The binder covers a mostly helical surface of an NADPH-dependent FMN reductase from Kocuria. Leucine, valine and phenylalanine side chains lie there among polar and charged groups, with loops completing the site. The binder is a 67-residue minibinder.

Target sequence: MKAIVIIGSTRPVRVGGQIAGVVDRIRSERGVDTKVVDLSELNLPPLNEPQVPATGQYAREHTRNWAATVSGADADVVVTPQDNDGDPSGPKTAINALYNEWQGRLGAIISYGGRGGGMVYDQFAQVLSLVGPQLDPEGEKLFQSRDDYGENGTFTDAEAAVGAQAAEIAALVDRVIAAMSEKDGAQG

Starting binder sequence: SKERREKLDKKKLKFVKKLLKELKKTKDKDDRKEIKEIIEFLIDFLMAGGGFNEEAEDLQKILDQFN

Structure prediction before any mutation:
């Protein structure tokens, strides 16, 4: 089984990568071949393909490489701030660059932030499910305490910062693994 | 499948219409910005699929009437 963790935040200082690292470790412990994808390192340009993505005919090497990364995984986990750090352009560009690669793809959302419940997470999950993925219906909303942050705006200890909700992340990971196993059996 | 894609595209259209109604009721500046961005994302994704371009363009015209 292969899976990717997508770091949705592109800000220079962010905790999404630290959270993705915890998810990556939990999946590794379960024998999943896992990879972290950092959208800031991917650095996709604005959409510049001559054909619409639905054709699957990507002329640009950066688009073909991104398509290969997505197609090479059986599931995705997106780690994203609740408000996309005020700049949602990176994740939107990465998602809009592809089309067929998302259809029927198993996925989950892990959001993080101090903002309480509401429709923002639910709307984000609805949007992604309409793009084509089969999302884990629960997802995970990581509540962050101010005490978890160091002076530079990142977690002092990522395992401790996530630790209170690590069981929920592990349960999310297990649900996605179960869905991957079920899909393999159904498709033959 | 083609039928599954078409079903999802129709759900996208319905959800965009719902979000346009929500945008009309929403006063908070940051919430309005986020709703607009979701609508634009879904319109762009409908255009990426190619099957509902006229409908997507009509919805974009409606969105353009909002500030």
């Amino acid at each position: 089984m292969k899976a990717i963790v997508i770091i949705g935040s592109t800000r220079p200082v962010r905790v999404g990568g630290q959270i993705a690292g915890v998810v990556d470790r939990i999946r590794s412990e379960r024998g999943v071949d896992t990879k972290v994808v950092d959208l800031s390192e991917l650095n996709l340009p604005p959409l510049n393909e001559p054909q619409v993505p639905a054709t699957g005919q990507y002329a640009r090497e950066h688009t073909r490489n991104w398509a290969a990364t997505v197609s090479g995984a059986d599931a995705d986990v997106v780690v994203t701030p609740q408000d996309n750090d005020g700049d949602p352009s990176g994740p939107k560009t990465a998602i809009n660059a592809l089309y067929n690669e998302w259809q029927g793809r198993l996925g989950a959302i892990i959001s993080y932030g101090g903002r309480g419940g509401g429709m923002v997470y639910d709307q984000f999950a609805q949007v992604l499910s309409l793009v084509g993925p089969q999302l884990d219906p629960e997802g995970e909303k990581l509540f962050q305490s101010r005490d978890d942050y160091g002076e530079n705006g990142t977690f002092t200890d990522a395992e401790a910062a996530v630790g209170a909700q690590a069981a929920e992340i592990a349960a999310l990971v297990d649900r996605v693994i179960a869905a991957m196993s079920e899909k393999d059996g159904a498709q033959g | 499948s083609k039928e599954r894609r078409e079903k999802l595209d129709k759900k996208k259209l319905k959800f965009v219409k719902k979000l346009l109604k929500e945008l009309k009721k929403t006063k908070d500046k940051d919430d309005r910005k986020e709703i607009k961005e979701i609508i634009e994302f879904l319109i762009d994704f409908l255009m990426a699929g190619g099957g509902f371009n006229e409908e997507a363009e009509d919805l974009q015209k409606i969105l353009d009437q909002f500030n």

All structures and binding outcomes here are computed predictions, and none has been measured in an experiment. Mutations are always in the binder, and each variant is built on and compared with the baseline, the best design so far.

## Variant 1: A48I

Problem: Assume A48I is introduced in helix 2. Is binding predicted to drop?

Solution: No, it is predicted to stay level. The starting design has no reliable placement on the target, and replacing this alanine with a larger, branched side chain does not supply one. The baseline stays.

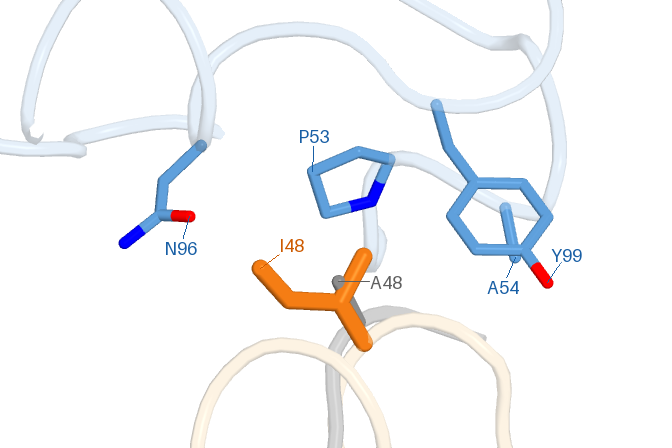
A48I with target P53, A54, N96 and Y99, showing the old side chain in gray, the new in orange and target residues in blue. The close-ups each come from a single predicted structure, whose polar contacts are dashed; only those that persist from model to model count as bonds in the text.

## Variant 2: E37D

Problem: Is the E37D variant predicted to bind more tightly than the baseline?

Solution: No, predicted binding is essentially unchanged. Aspartate keeps the negative charge on a shorter side chain in helix 2 and makes no consistent contact with the target. It is not kept.

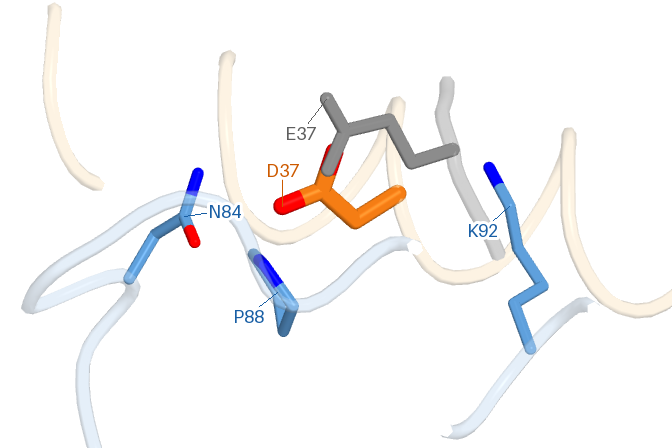
E37D with target N84, P88 and K92.

## Variant 3: K12L/F41L/F45Y

Problem: True or false: K12L/F41L/F45Y is predicted to bind less tightly than the baseline.

Solution: True, predicted binding weakens, and the variant is dropped. Helix 1 loses a charge, while helix 2 loses one aromatic ring and gains a hydroxyl on another. Neither design docks reliably, so contacts cannot explain the decline.

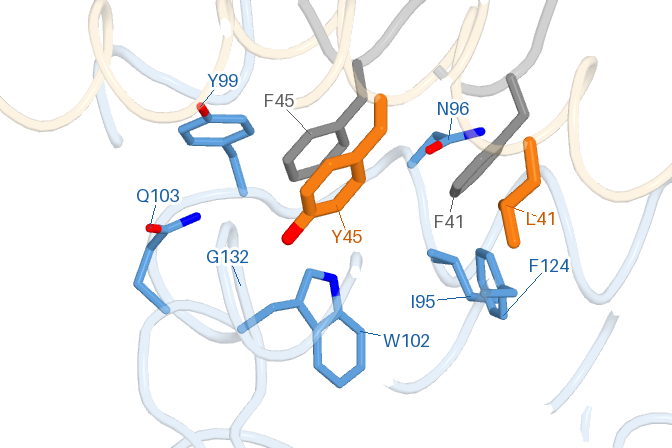
F45Y and F41L with target I95, N96, Y99 and F124.

## Variant 4: D9I/E37R

Problem: Suppose D9I/E37R is introduced. Is binding expected to fall?

Solution: Yes, it is expected to fall, so the baseline stays. One acid becomes hydrophobic in helix 1, and another becomes basic in helix 2. The binder's placement remains uncertain, and neither mutation can be singled out.

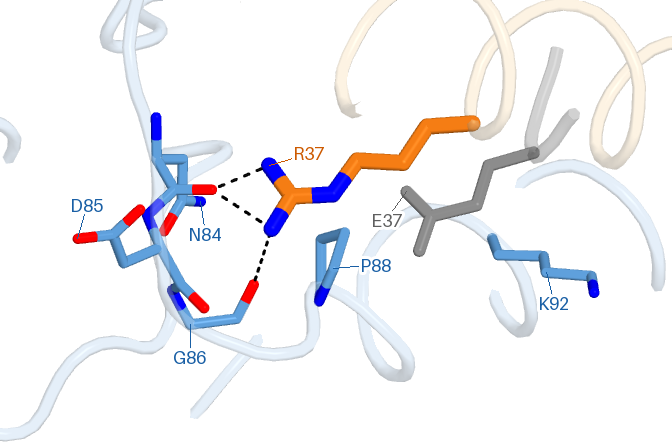
E37R with target N84, D85, P88 and K92.

## Variant 5: E34R/E37P

Problem: Does E34R/E37P give tighter predicted binding than the baseline?

Solution: No, predicted binding is about the same. In helix 2, R34 rests against target Q123, and P37 grazes target P88. Proline tends to disrupt helices, which might offset any benefit from these contacts. Neither mutation is kept.

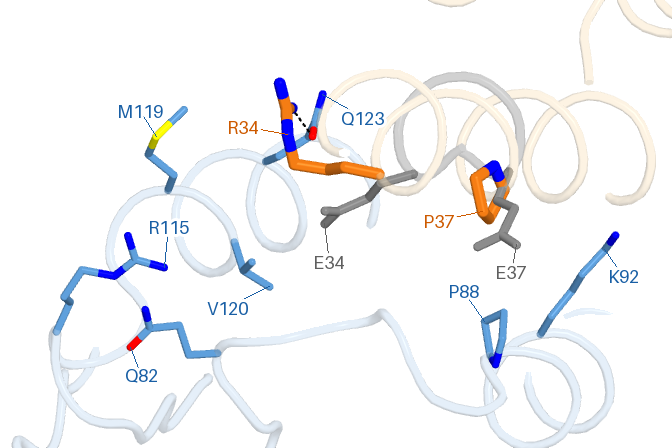
E34R and E37P with target P88, K92, M119 and Q123.

## Variant 6: F41V/M47A

Problem: True or false: F41V/M47A weakens predicted binding.

Solution: False; predicted binding is roughly equal. Both mutations shrink hydrophobic side chains in helix 2. With no settled interface before or after, this says little about what either position needs. The baseline is unchanged.

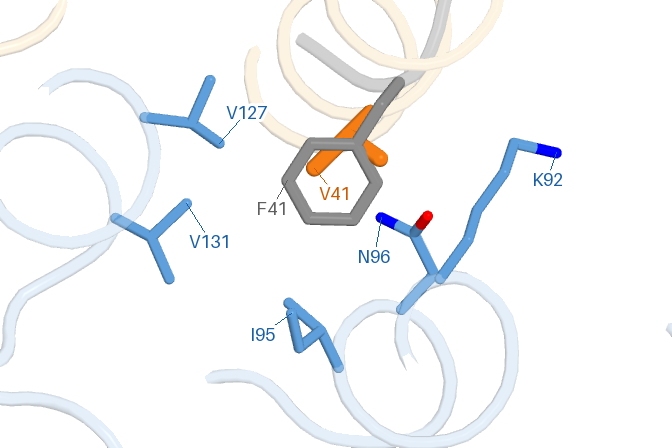
F41V with target K92, I95, N96 and V127.

## Variant 7: E37W/F41E/M47S

Problem: Assume E37W/F41E/M47S is introduced. Is binding predicted to drop?

Solution: Yes, it is predicted to drop, and the variant is discarded. Helix 2 exchanges an acid for a bulky ring, and two hydrophobic residues for a charged and a polar one. No dependable docking emerges to show which change matters.

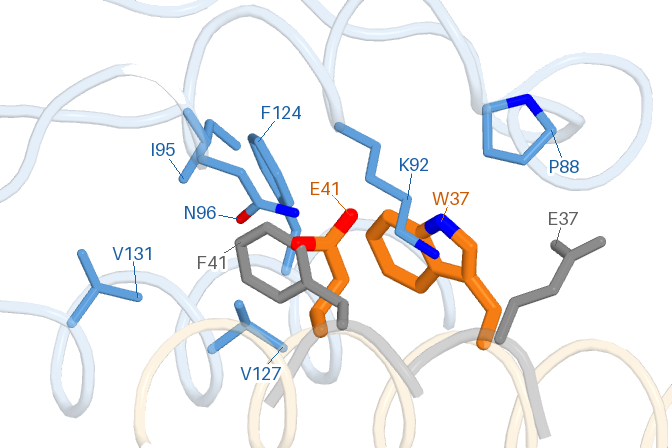
F41E and E37W with target P88, K92, I95 and V127.

## Variant 8: F45N

Problem: Is the F45N variant predicted to bind more tightly than the baseline?

Solution: Yes, it is predicted to bind more tightly. The previously unsettled binder now takes a defined position, with N45 in helix 2 hydrogen bonding to target N96. A compact amide can both donate and accept hydrogen bonds, so it probably suits this polar partner better than a phenyl ring does. F45N enters the baseline.

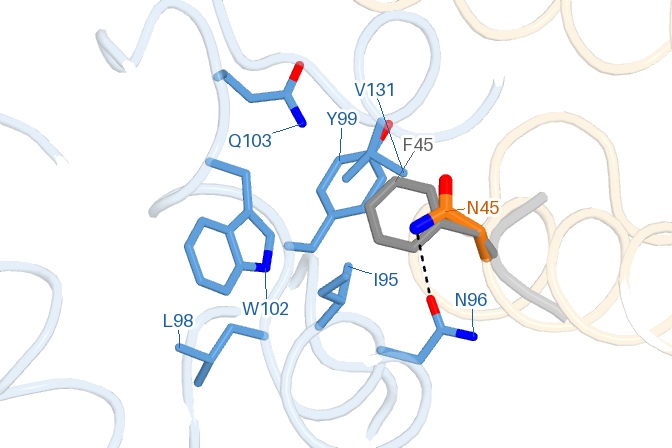
F45N with target I95, N96, Y99 and V131.

## Variant 9: R5L/L42I/A48Y

Problem: True or false: R5L/L42I/A48Y is predicted to bind less tightly than the baseline.

Solution: True, predicted binding is far weaker. In the baseline, R5 in helix 1 lies against target Y99 and Q103. In helix 2, L42 meets target V127, while A48 sits on target P53 and shares a backbone-to-backbone hydrogen bond with target A54.

The variant loses its defined placement and is dropped. Tyrosine may be too large where the backbones approach so closely, but the other mutations could also be responsible.

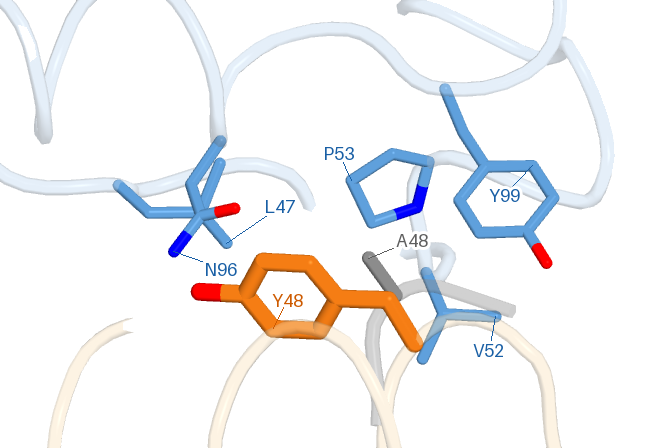
A48Y with target V52, P53, N96 and Y99.

## Variant 10: N45R

Problem: Suppose N45R is introduced. Is binding expected to fall?

Solution: Yes, it is expected to fall. R45 retains a hydrogen bond to target N96, presses against target I95 and N96, and bonds to the target backbone at I95 and L98. Binder K12 also gains a hydrogen bond to the backbone of target L130.

However, the backbone of binder F41 loses its bond to target N96, and binder L42 leaves target V127. The long arginine apparently makes its contacts at its neighbors' expense. N45 stays.

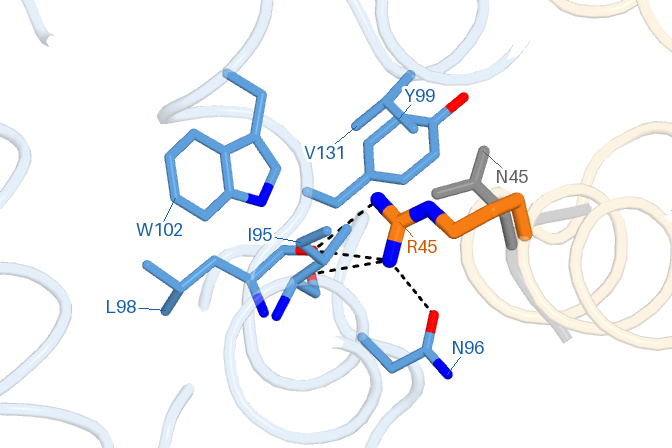
N45R with target I95, N96, L98 and Y99.

## Variant 11: K12H/F15M

Problem: Does K12H/F15M give tighter predicted binding than the baseline?

Solution: No, predicted binding is much weaker. In the baseline's helix 1, K12 leans on target L130, and F15 covers target Q126 and L130. The variant no longer docks reliably and is discarded. Lysine's long hydrocarbon stem and phenylalanine's ring plausibly shield that leucine, though their contributions are not separated here.

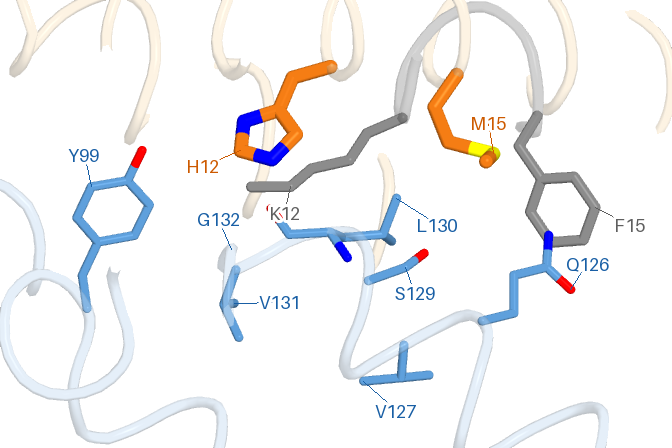
K12H and F15M with target Q126, V127 and L130.

## Variant 12: R5L/F41Y

Problem: True or false: R5L/F41Y weakens predicted binding.

Solution: True, predicted binding falls sharply. Baseline F41 nestles among target K92, I95, N96, V127 and V131, and its backbone hydrogen bonds to that asparagine. Binder R5 contacts target Y99 and Q103.

The variant has no settled placement and is dropped. A tyrosine hydroxyl may be costly to bury in this partly hydrophobic site. Yet R5L also appears in variant 9 and could contribute to both losses.

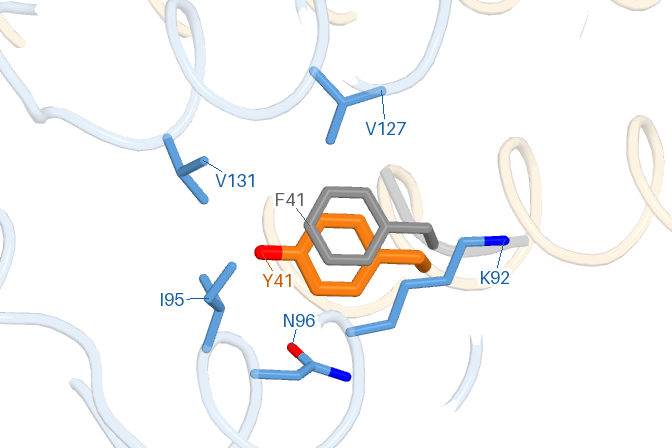
F41Y with target K92, I95, N96, V127 and V131.

## Variant 13: R5P/E34N/I38L

Problem: Assume R5P/E34N/I38L is introduced. Is binding predicted to drop?

Solution: No, it is predicted to rise. In helix 2, I38 contacts only target Q123, whereas L38 also reaches target P88, F124 and V127. E34 brushes target N84, and N34 adds light contact with target D87 and V120. P5 keeps target Y99 but gives up target Q103. Elsewhere, binder F15 gains target V127, and binder E40 forms a salt bridge with target K92.

Leucine, branching farther from the backbone, may fit the hydrophobic patch better, although its effect is not isolated. All three mutations are carried forward.

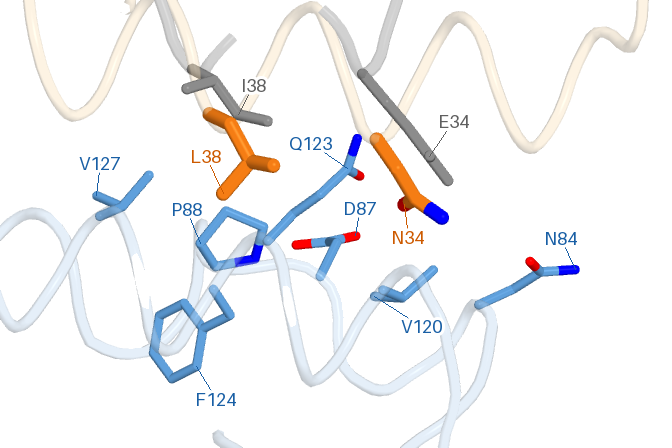
I38L and E34N with target N84, P88, Q123, F124 and V127.

## Variant 14: K33R

Problem: Is the K33R variant predicted to bind more tightly than the baseline?

Solution: No, predicted binding is essentially unchanged. K33 in helix 2 has no lasting target contact, and R33 only skims target N84. Exchanging positive side chains at the margin seems to matter little, and K33 stays.

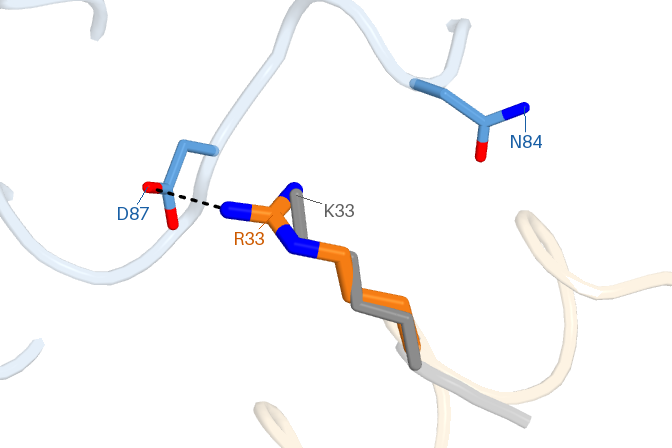
K33R with target N84 and D87.

## Variant 15: N45F

Problem: True or false: N45F is predicted to bind less tightly than the baseline.

Solution: True, and the predicted loss is large. The restored phenylalanine contacts target N96, Y99, W102 and V131 but cannot make asparagine's hydrogen bond. Binder K12 gains a bond to the backbone of target L130, and binder F41 reaches target L128. However, F41 loses its backbone bond to target N96, and binder E40 loses its salt bridge to target K92.

As with arginine, extra bulk seems to disturb neighboring interactions. N45 is retained.

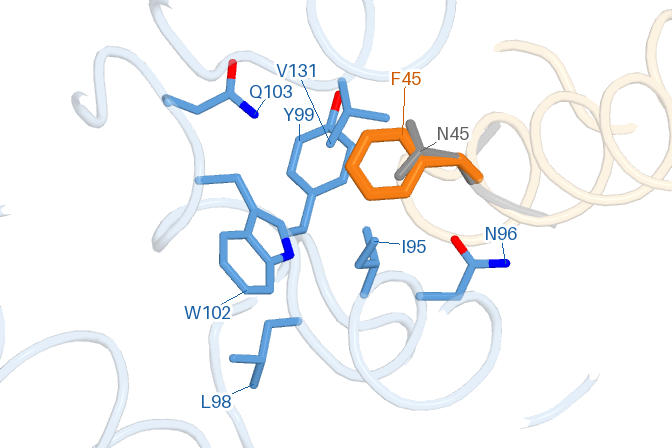
N45F with target N96, Y99, W102 and V131.

## Variant 16: D9E/E22L

Problem: Suppose D9E/E22L is introduced in helix 1. Is binding expected to fall?

Solution: No, it is expected to rise. E9 preserves the hydrogen bond that D9 makes to target Y99. L22 trades glutamate's hydrogen bond with target Q123 for packing against target M119 and Q123. Binder L19, D31 and F41 gain contacts with target Q123, V120 and L128, respectively.

Broader nonpolar contact is a plausible cause, though the longer acid at position 9 may help too. Both mutations join the baseline.

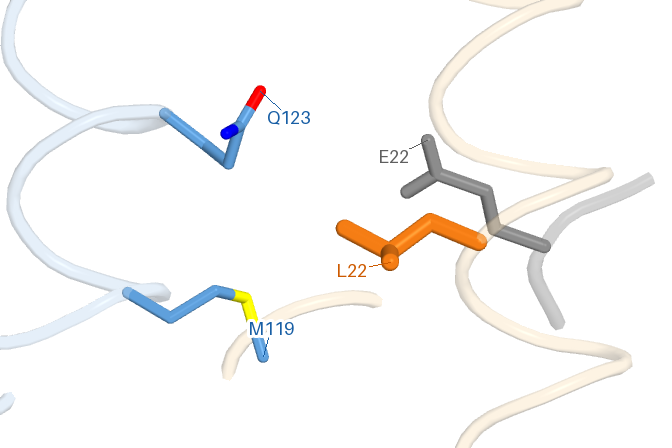
E22L with target M119 and Q123.

## Variant 17: D44T/G49M

Problem: Does D44T/G49M give tighter predicted binding than the baseline?

Solution: No, predicted binding is far weaker. In helix 2, D44 only grazes target N96, and G49 brushes target A54 and Y99. T44 and M49 make fuller contact with target N96 and Y99, respectively, but binder E40 loses its salt bridge to target K92, and binder L42 loses target L130. The new side chains may shift the helix away from these partners. Neither is kept.

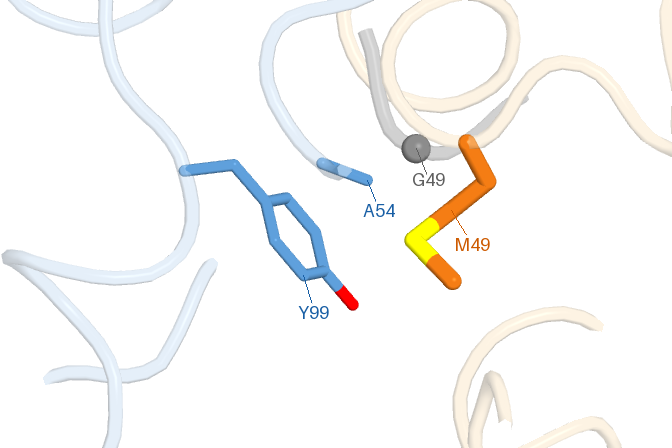
G49M with target A54 and Y99.

## Variant 18: I35L/L38F/E40K

Problem: True or false: I35L/L38F/E40K, all in helix 2, weakens predicted binding.

Solution: True, predicted binding drops steeply. L35 loses the contact I35 makes with target M119, while F38 keeps leucine's partners, target Q123, F124 and V127. E40K removes the salt bridge to target K92. Binder F15, L19 and L22 also lose target V127, Q123 and M119, respectively.

The reversed charge may repel the target's lysine, and the larger ring may push helix 1 away, but neither effect is tested alone. The baseline stays.

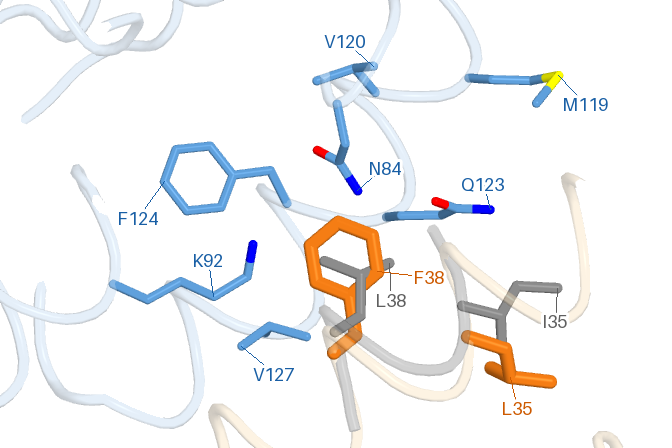
L38F and I35L with target M119, Q123, F124 and V127.

## What this target wants

The best design is variant 16, which carries R5P/D9E/E22L/E34N/I38L/F45N. It has a confidently modelled interface and is predicted to bind far better than the start.

Final binder sequence: SKERPEKLEKKKLKFVKKLLKLLKKTKDKDDRKNIKELIEFLIDNLMAGGGFNEEAEDLQKILDQFN

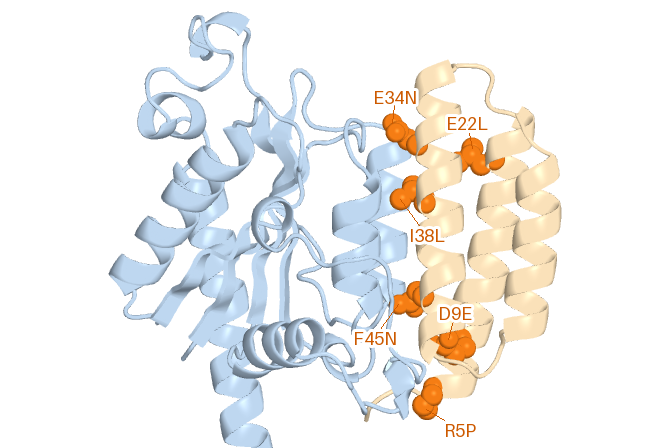
The final complex, with the target pale blue, the binder pale orange and side chains that differ from the start as orange spheres.

The predictions favor a compact polar residue at binder position 45, where asparagine hydrogen bonds to target N96 and outperforms both phenylalanine and arginine. This is the firmest lesson, because single mutations establish it.

The other preferences are inferred from combined mutations and modelled contacts. They favor a hydrophobic core of binder F15, L38, F41 and L42 around target V127, extended by L22 and I35 on target M119 and by the stem of K12 on target L130. Around that core, they favor acids at binder positions 37 and 40 facing target K92, a hydrogen-bonding acid at 9 for target Y99, and small residues at 48 and 49 near target P53 and A54.

The predictions argue against bulk at binder position 45 and, more tentatively, against large side chains at 48 and 49, a ring at 38, a polar group at 41 or a positive charge at 40. Here, added contacts at one position tend not to help when they come at the cost of established ones nearby.